# Helix by Helix: Swaps on a Minibinder for a Pyridoxamine 5'-Phosphate Oxidase Domain

The target is the pyridoxamine 5'-phosphate oxidase N-terminal domain-containing protein, and the binder is a 70-residue minibinder.

Target sequence: MPYALEDLARLIAKHNFCVLATQGLRGPHVAGVGYFARGLELYIPTSAKTVKARNVRRDPRVAVHIPVPWPLIPAPMKSIQFRGNAEILPINDASANEALEHSSFLMRRVMRRLVKNVDTEVWGENIWIQVRPTKRIETFMIGVPSTTIFRDESKALLHFEVP

Starting binder sequence: SSLQEEIKLWEKILVVLGGRLAYLIANPKSTIKEIQKASRAYYKGLQIRTIFVDRYEDLLDILFNGGEDD

Structure prediction before any mutation:
Amino acid sequence: MPYALEDLARLIAKHNFCVLATQGLRGPHVAGVGYFARGLELYIPTSAKTVKARNVRRDPRVAVHIPVPWPLIPAPMKSIQFRGNAEILPINDASANEALEHSSFLMRRVMRRLVKNVDTEVWGENIWIQVRPTKRIETFMIGVPSTTIFRDESKALLHFEVP
Amino acid sequence: SSLQEEIKLWEKILVVLGGRLAYLIANPKSTIKEIQKASRAYYKGLQIRTIFVDRYEDLLDILFNGGEDD
Repeated sequence: MPYALEDLARLIAKHNFCVLATQGLRGPHVAGVGYFARGLELYIPTSAKTVKARNVRRDPRVAVHIPVPWPLIPAPMKSIQFRGNAEILPINDASANEALEHSSFLMRRVMRRLVKNVDTEVWGENIWIQVRPTKRIETFMIGVPSTTIFRDESKALLHFEVP
Repeated sequence: SSLQEEIKLWEKILVVLGGRLAYLIANPKSTIKEIQKASRAYYKGLQIRTIFVDRYEDLLDILFNGGEDD
């Protein structure tokens, strides 16, 4: 069965960690962040006061790297990466909370603990950073059997057009 | 509990999950399904610990540096 964009969306939704690159005033900024996904959209809970949130407000251009481990051993890492546009959403956003509600019980509990364990006076306003991929998503070692890649290394790198 | 307590809890959980995974990999009687399940659990734990660490780092940056990049 050919690996389709829908298969990729399901894989992204099974993971909850990525590296987010944002446009800082003095150059690129990166952070390892948690996310919840629905479709191809990522929802990153953070504070309006963070560097990443301030960067997104100034410039919506972002990049994402999602490391995907091998099921048997942790090396080499598979990956999903893309450029995209980001948007700040209020914490009560319906789409973000739908993504959260479709996540596992464990991850919903983690989100509740994240919110509970911050001093709101220091932390400030909770927000979501929504990320939407633009043009295409690039993958490494995903959607192609390892034996096929051994015979043709060019198939290790795929891309999937985003509507 | 505090973010530091969550990080310490997940560090302890990761020791257990990592030990389970290592045992299953080393044991010739282990099934592929057992190893895959243990690997996914370990990796999920890593993701969770990192999520709490990121939040803790952001909190400290806001508290002591105002969340300023520039």

Structures and outcomes alike are computed here; no experiment has yet checked any of them.

## The end of helix 2 and the tail beyond it

What happens when a large nonpolar residue becomes a larger, aromatic one? The first mutant is L59W. Leu59 sits near the end of the binder's helix 2, where its side chain packs against the target's Trp123.

Result: The mutant ranks about the same as the starting design, which stays the running best. Trp59 still packs against Trp123, and binder residue Arg55 gains a hydrogen bond to the target's Asn126. Both side chains are big and nonpolar, which probably explains why either one serves here.

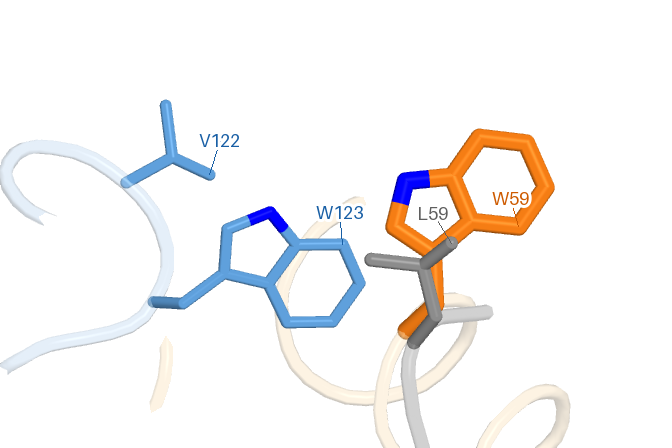
Close-up of L59W, with the old side chain in gray, the new one in orange, and the target's Val122 and Trp123 in blue. Here and below, any dashes link polar atoms that lie close in one sampled model; only those that persist from model to model count as bonds in the text.

Can the loop after helix 2 carry a charged side chain? The mutant is G67E, again made from the starting design. Gly67 makes only slight contact with the target's Lys49 and Arg54, both positively charged.

Result: It ranks far worse, and the running best is unchanged. Despite the positive charges nearby, Glu67 finds no lasting contact on the target. Elsewhere, binder residue Asp58 loses its salt bridge to the target's Lys52, and Arg55 loses its hydrogen bond to the backbone of Leu114. A likely reason is that glycine's small size matters here, and a bulkier residue disturbs its neighbors.

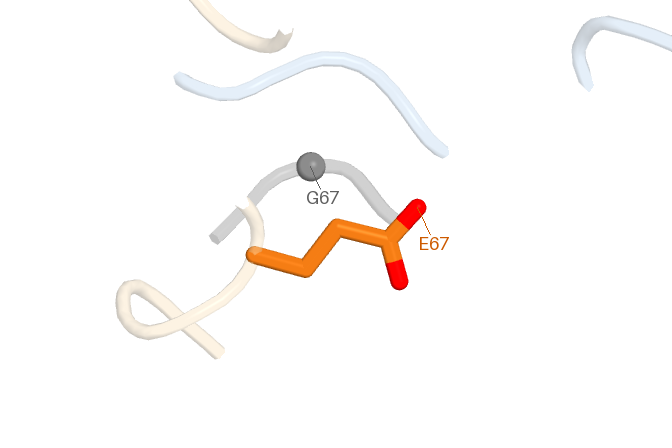
Close-up of G67E, with the old binder laid onto the new pose and no target residue near enough to be drawn.

Back at position 59, how much side chain is needed? The mutant is L59V, which trims the leucine that packs against the target's Trp123.

Result: This one ranks far worse, so Leu59 stays. Val59 still reaches Trp123, but binder residues Arg55 and Asp58 both lose their own contacts with that tryptophan. Valine is nonpolar like leucine but smaller, so the loss probably comes from size rather than polarity.

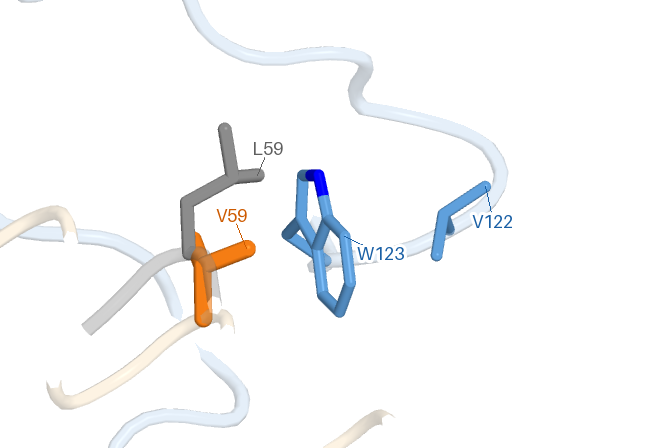
Close-up of L59V, with the target's Val122 and Trp123 drawn.

Does position 55 need its charge, or only its bulk? The mutant is R55L. Arg55, one helical turn before Leu59, hydrogen-bonds to the backbone of the target's Leu114 and packs against Leu114 and Trp123.

Result: The mutant ranks far worse. Leu55 packs against Leu114 and Val118, but the hydrogen bond and the Trp123 contact are gone. Leucine has no polar group to form that bond, which is the likely cost. The running best keeps Arg55.

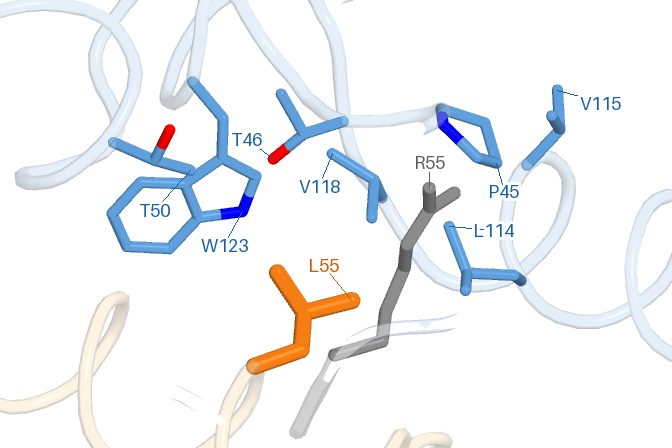
Close-up of R55L, with the target's Pro45, Thr46, Thr50, Leu114, Val115, Val118 and Trp123 drawn.

## Along helix 2: the proline loop and Lys52

Can a flexible, nonpolar side chain stand in for an aromatic one? The mutant is Y43M. Tyr43 lies in the first half of helix 2 and packs against Pro69, in a proline-rich loop of the target.

Result: It ranks far worse, and Tyr43 is retained. Met43 holds no steady contact with the target, and binder residues Asp58 and Ile62 each lose a contact as well. Aromatic rings often pack well on prolines, so losing the ring is a plausible cause.

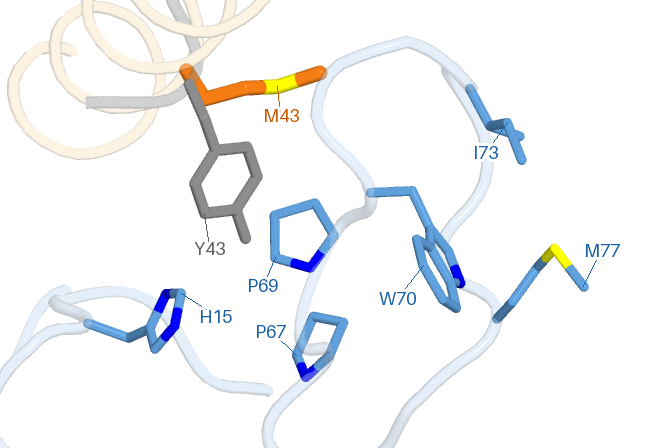
Close-up of Y43M, with the target's His15, Pro67, Pro69, Trp70, Ile73 and Met77 drawn.

What does a single negative charge contribute near the end of helix 2? The mutant is D58N, a swap that removes the charge and barely changes the size. Asp58 forms a salt bridge with the target's Lys52 and packs against the target's Thr50 and Trp123.

Result: The mutant ranks far worse. Asn58 keeps only the Thr50 contact. A neutral side chain cannot form a salt bridge with lysine, and that is the likeliest reason. Asp58 remains in the running best.

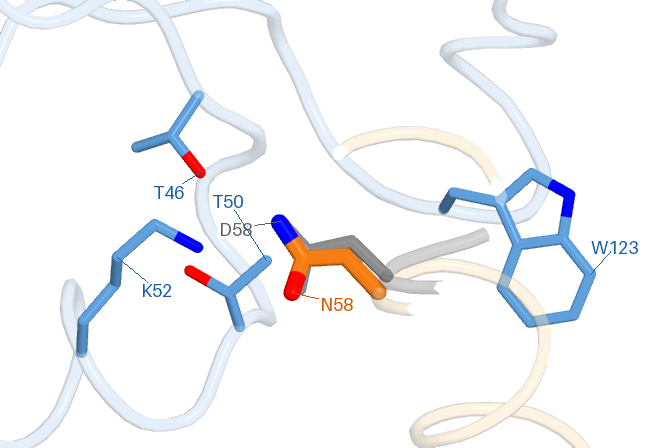
Close-up of D58N, with the target's Thr46, Thr50, Lys52 and Trp123 drawn.

## The two ends of the chain

Is a residue without a steady target contact free to change? The mutant is L3R. Leu3 sits at the start of helix 1 and has no lasting contact with the target in the running best.

Result: It ranks far worse, and the prediction no longer settles on a trustworthy pose, so no new contacts can be read. The old contacts do not explain the drop. Trading a nonpolar side chain for a charged one may be what hurts.

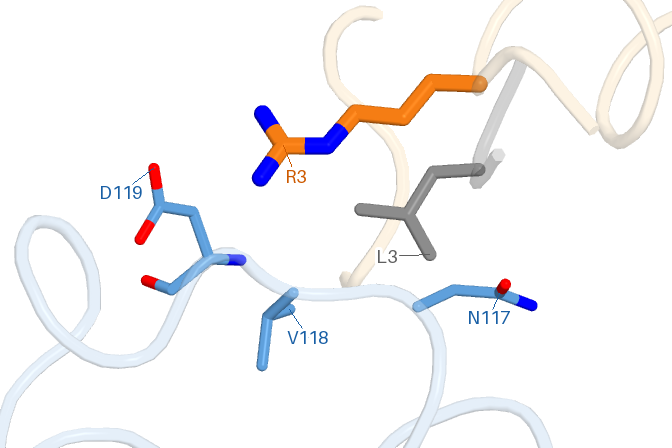
Close-up of L3R, with the variant laid onto the earlier design's pose and the target's Asn117, Val118 and Asp119 drawn.

Would a large aromatic side chain help the loop after helix 2 to reach the target? The mutant is G66Y. Gly66 is next to Gly67 and, like Leu3, makes no steady contact.

Result: The mutant ranks far worse. Tyr66 only grazes the target's Arg26 and His29, while binder residues Arg55, Asp58 and Ile62 each lose a contact with the target. The bulk of tyrosine probably costs more here than its faint new contacts return. Gly66 stays.

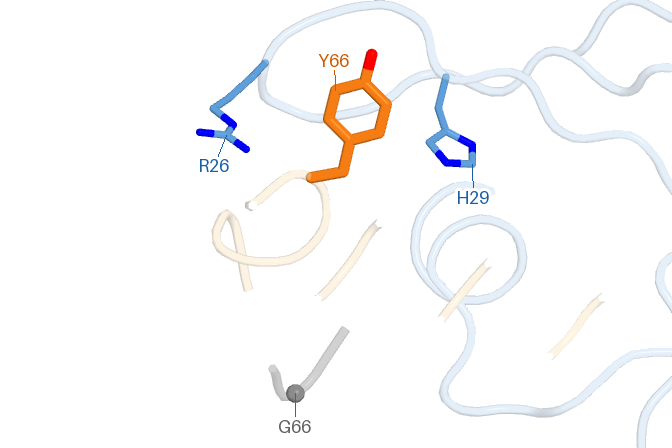
Close-up of G66Y, with the old binder laid onto the new pose and the target's Arg26 and His29 drawn.

What if Leu3 gives way to something small and uncharged? The mutant is L3T, at the same position with no steady contact at the start of helix 1.

Result: It too ranks far worse, again without a pose that can be relied on. Threonine carries no charge, so charge alone cannot account for the trouble at this position. Both failed swaps replace a nonpolar side chain with a more polar one, which hints that position 3 needs to be nonpolar. The contacts do not show why.

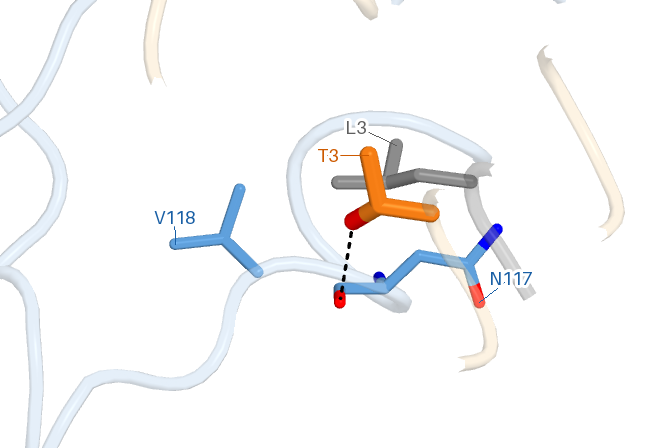
Close-up of L3T, with the target's Asn117 and Val118 drawn.

## The middle of helix 2

Can a nonpolar residue replace a lysine that makes one polar contact? The mutant is K44I. Lys44 hydrogen-bonds to Asn16, in a loop of the target.

Result: The mutant ranks worse, though by less than the large drops above. Ile44 has only a slight touch on the target's Leu106. Isoleucine cannot make the hydrogen bond to Asn16, and this probably accounts for the loss. Lys44 is kept.

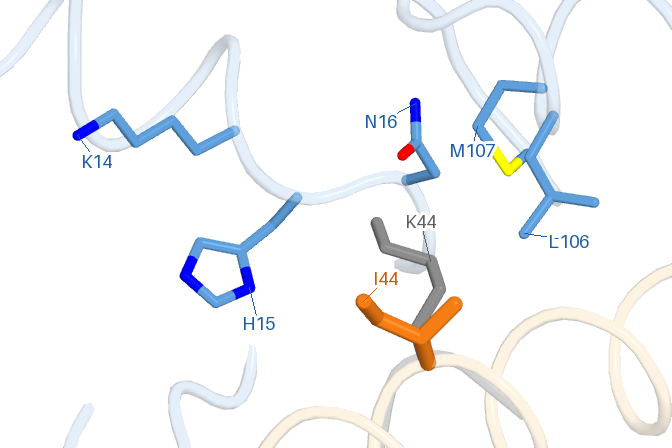
Close-up of K44I, with the target's Lys14, His15, Asn16, Leu106 and Met107 drawn.

How does the center of the interface take a negative charge? The mutant is I51D. Ile51 lies midway along helix 2 and packs against the target's Gly34, on a strand, and Leu114, on a helix.

Result: It ranks far worse, and the predicted pose is too uncertain to interpret. Aspartate is charged and suits a nonpolar setting poorly, so the swap probably costs the helix its footing on Leu114. The running best keeps Ile51.

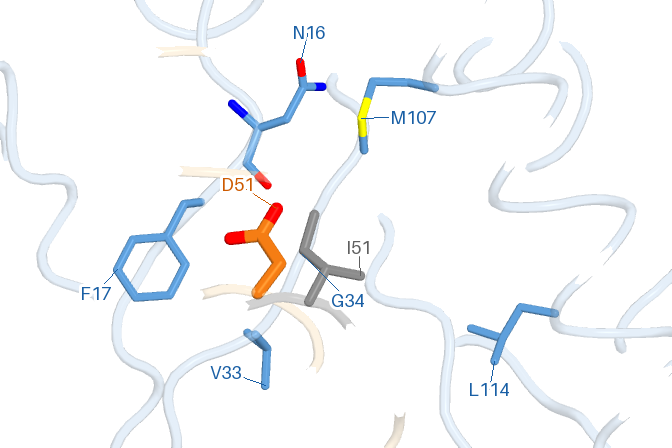
Close-up of I51D, with the target's Asn16, Phe17, Val33, Gly34, Met107 and Leu114 drawn.

## Across both helices

What does helix 1 gain from its acidic residue? The mutant is E6S. Glu6 packs against the target's Arg113 and forms a salt bridge with it.

Result: The mutant ranks far worse, and no dependable pose emerges. Serine is short and uncharged, so it cannot replace the salt bridge, which is the probable reason. Glu6 stays.

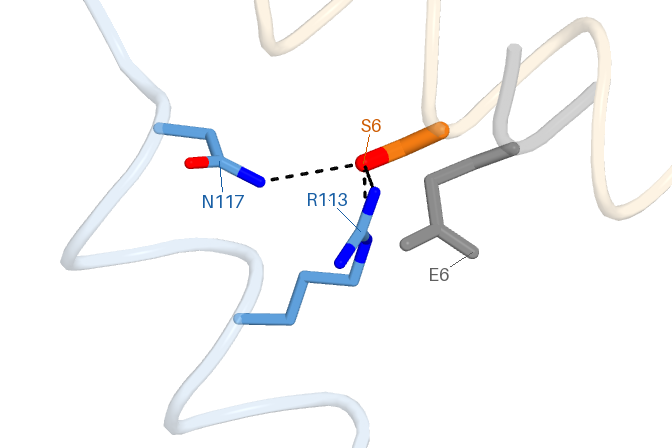
Close-up of E6S, with the target's Arg113 and Asn117 drawn.

If asparagine fails at position 58, can a longer neutral side chain do better? The mutant is D58Q. Asp58 has its salt bridge to the target's Lys52 and its packing against Thr50 and Trp123.

Result: It still ranks far worse. Gln58 touches Thr50 and even hydrogen-bonds to Lys52, but it loses Trp123. Reaching the lysine is evidently not enough, and the missing negative charge remains the likeliest cause, as with asparagine.

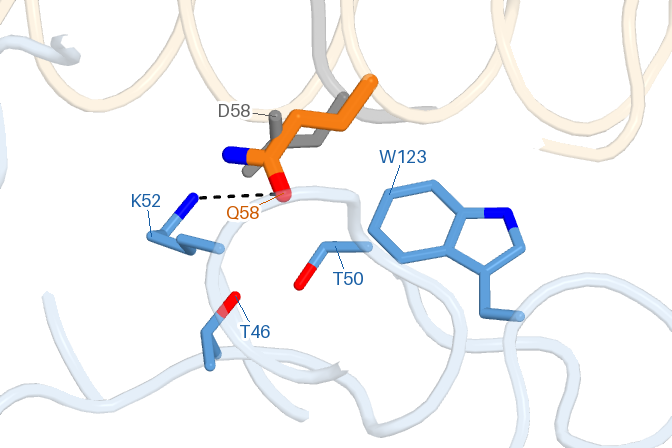
Close-up of D58Q, with the target's Thr46, Thr50, Lys52 and Trp123 drawn.

Is a nonpolar side chain required early in helix 2? The mutant is I35K. Ile35 packs against Leu72, in the target's proline-rich loop.

Result: The mutant ranks better, so I35K is carried forward and becomes part of the running best. Lys35 still packs against Leu72, and binder residue Ser2 gains packing and a hydrogen bond with the target's Asn117. The contacts at position 35 itself do not explain the gain.

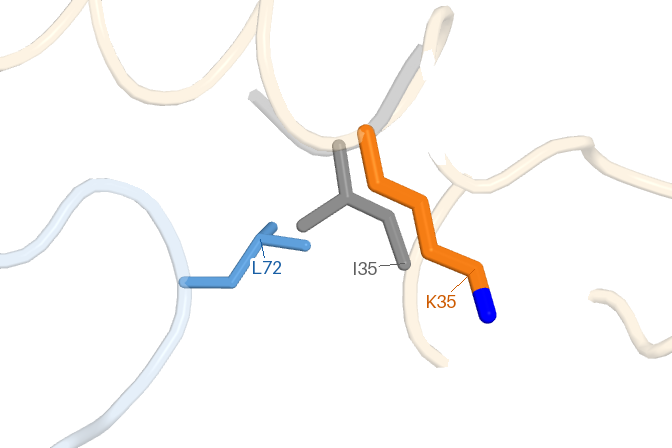
Close-up of I35K, with the target's Leu72 drawn.

Does asparagine at position 58 fare any differently now that Lys35 is present? The mutant is D58N, made this time from the I35K design. Asp58 has the same partners as before: the target's Lys52, Thr50 and Trp123.

Result: Again it ranks far worse. Asn58 keeps only Thr50. Binder residue Asp54 now forms a salt bridge with Lys52, yet the ranking does not recover. The inference from the earlier swaps holds: position 58 itself seems to need the negative charge.

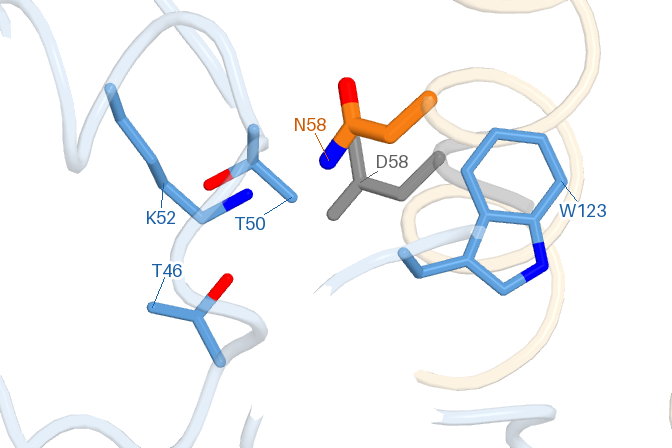
Close-up of D58N in the I35K design, with the target's Thr46, Thr50, Lys52 and Trp123 drawn.

## The tail and the last turns of helix 2

Does a salt bridge from the tail depend on side-chain length? The mutant is E68D, which keeps the charge and shortens the side chain. In the running best, Glu68 forms a salt bridge with the target's Arg54.

Result: It ranks about the same, and the running best keeps Glu68. Asp68 makes only light contact with the target's Val51 and Arg54. That the salt bridge can go at no clear cost suggests it adds little, perhaps because the tail is loosely held.

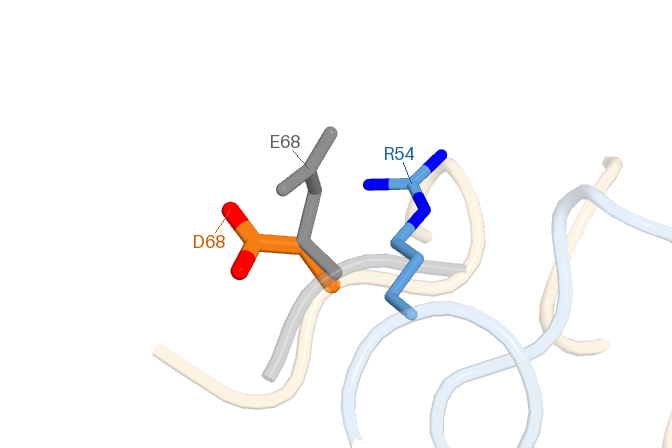
Close-up of E68D, with the target's Arg54 drawn.

Leucine fails at position 55, so what about a large aromatic residue? The mutant is R55W. In the running best, Arg55 hydrogen-bonds to the backbone of the target's Pro45 and Leu114, and packs against Leu114, Val118 and Trp123.

Result: The mutant ranks better, and R55W joins I35K in the running best. Trp55 keeps the hydrogen bond to the Pro45 backbone and packs against Pro45, Thr46, Leu114, Val115, Val118 and Trp123. Tryptophan offers a broad nonpolar surface and can still hydrogen-bond, which leucine cannot, and this probably explains why the two swaps part ways. Asp54 also gains a salt bridge to Lys52, while Glu68 loses its bridge to Arg54.

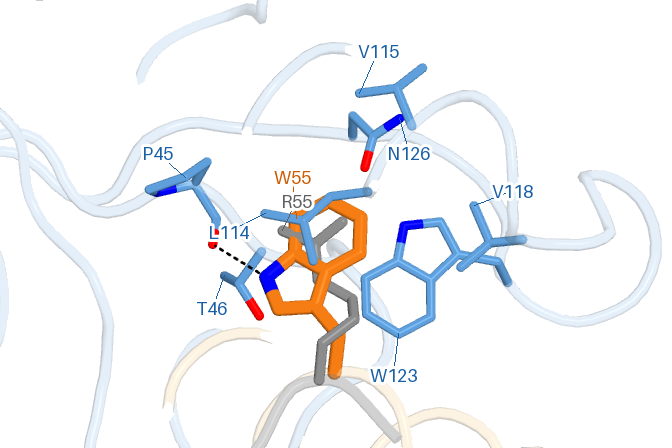
Close-up of R55W, with the target's Pro45, Thr46, Leu114, Val115, Val118, Trp123 and Asn126 drawn.

## Helix 2 again: the Leu114 and Leu72 contacts

Would a polar but uncharged residue be tolerated where aspartate is not? The mutant is I51N, made from the I35K/R55W design. Ile51 still packs against the target's Gly34 and Leu114.

Result: It ranks far worse, and the model gives no pose worth reading in detail. Since asparagine has no charge, polarity alone appears to be enough to spoil this nonpolar spot. Ile51 stays.

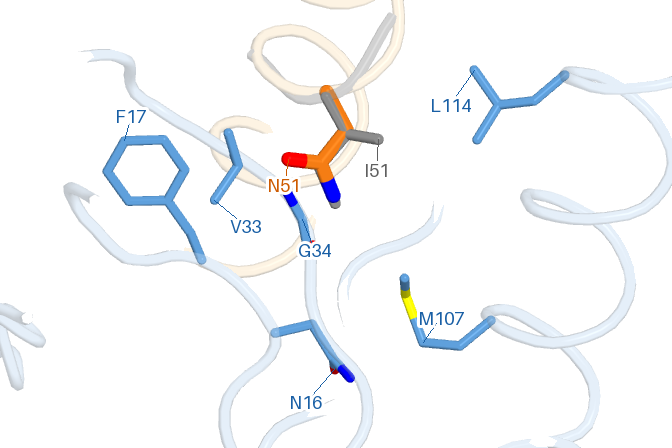
Close-up of I51N, with the variant laid onto the earlier design's pose and the target's Asn16, Phe17, Val33, Gly34, Met107 and Leu114 drawn.

Does position 35 still prefer lysine once Trp55 is in place? The mutant is K35I, which restores the starting residue. In the running best, Lys35 has only a faint contact with the target's Pro71.

Result: The mutant ranks about the same, so the running best keeps Lys35. Ile35 packs against Leu72 again, and the hydrogen bonds around Ser1 and Ser2 rearrange. The earlier advantage of lysine does not show here, and the contacts do not say why.

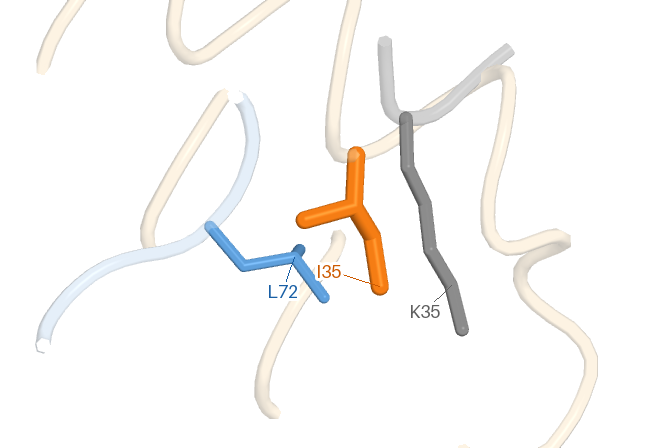
Close-up of K35I, with the target's Leu72 drawn.

## The best design

The overall best is the starting design with two swaps, I35K/R55W. It ranks better than the start, and its predicted interface is confident.

Final binder sequence: SSLQEEIKLWEKILVVLGGRLAYLIANPKSTIKEKQKASRAYYKGLQIRTIFVDWYEDLLDILFNGGEDD

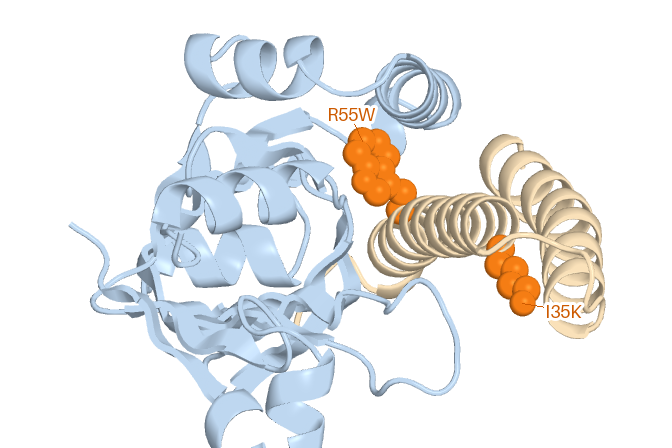
The whole final complex, with the target in pale blue, the binder in pale orange, and the side chains that differ from the start as orange spheres.

## What this target wants from a binder

The predictions favor a helix 2 that is nonpolar at its center and specific in its polar contacts. Position 51, facing the target's Gly34 and Leu114, should stay nonpolar: both aspartate and asparagine fail there. Position 59, against Trp123, wants a large nonpolar side chain; leucine and tryptophan rank alike, while valine falls far behind.

Position 55 favors a broad aromatic residue that can also hydrogen-bond. Tryptophan outranks arginine, and leucine does much worse than arginine.

Charge matters most clearly at position 58, where aspartate meets Lys52. Neither asparagine nor glutamine replaces it, even when glutamine still reaches the lysine. Glu6, opposite Arg113, looks similar, though serine is the only replacement tried. Single swaps also favor keeping Tyr43 against Pro69 and Lys44 near Asn16.

Contact alone is a poor guide to what can change. Leu3 has no steady contact in the starting design, yet arginine and threonine both fail there. Gly66 and Gly67 are best left small, judging by one bulky swap at each.

Two positions are more forgiving. Glu68 can shorten to aspartate with little effect. At position 35, lysine helps in the starting design but ranks level with isoleucine once Trp55 is present, so its value remains uncertain.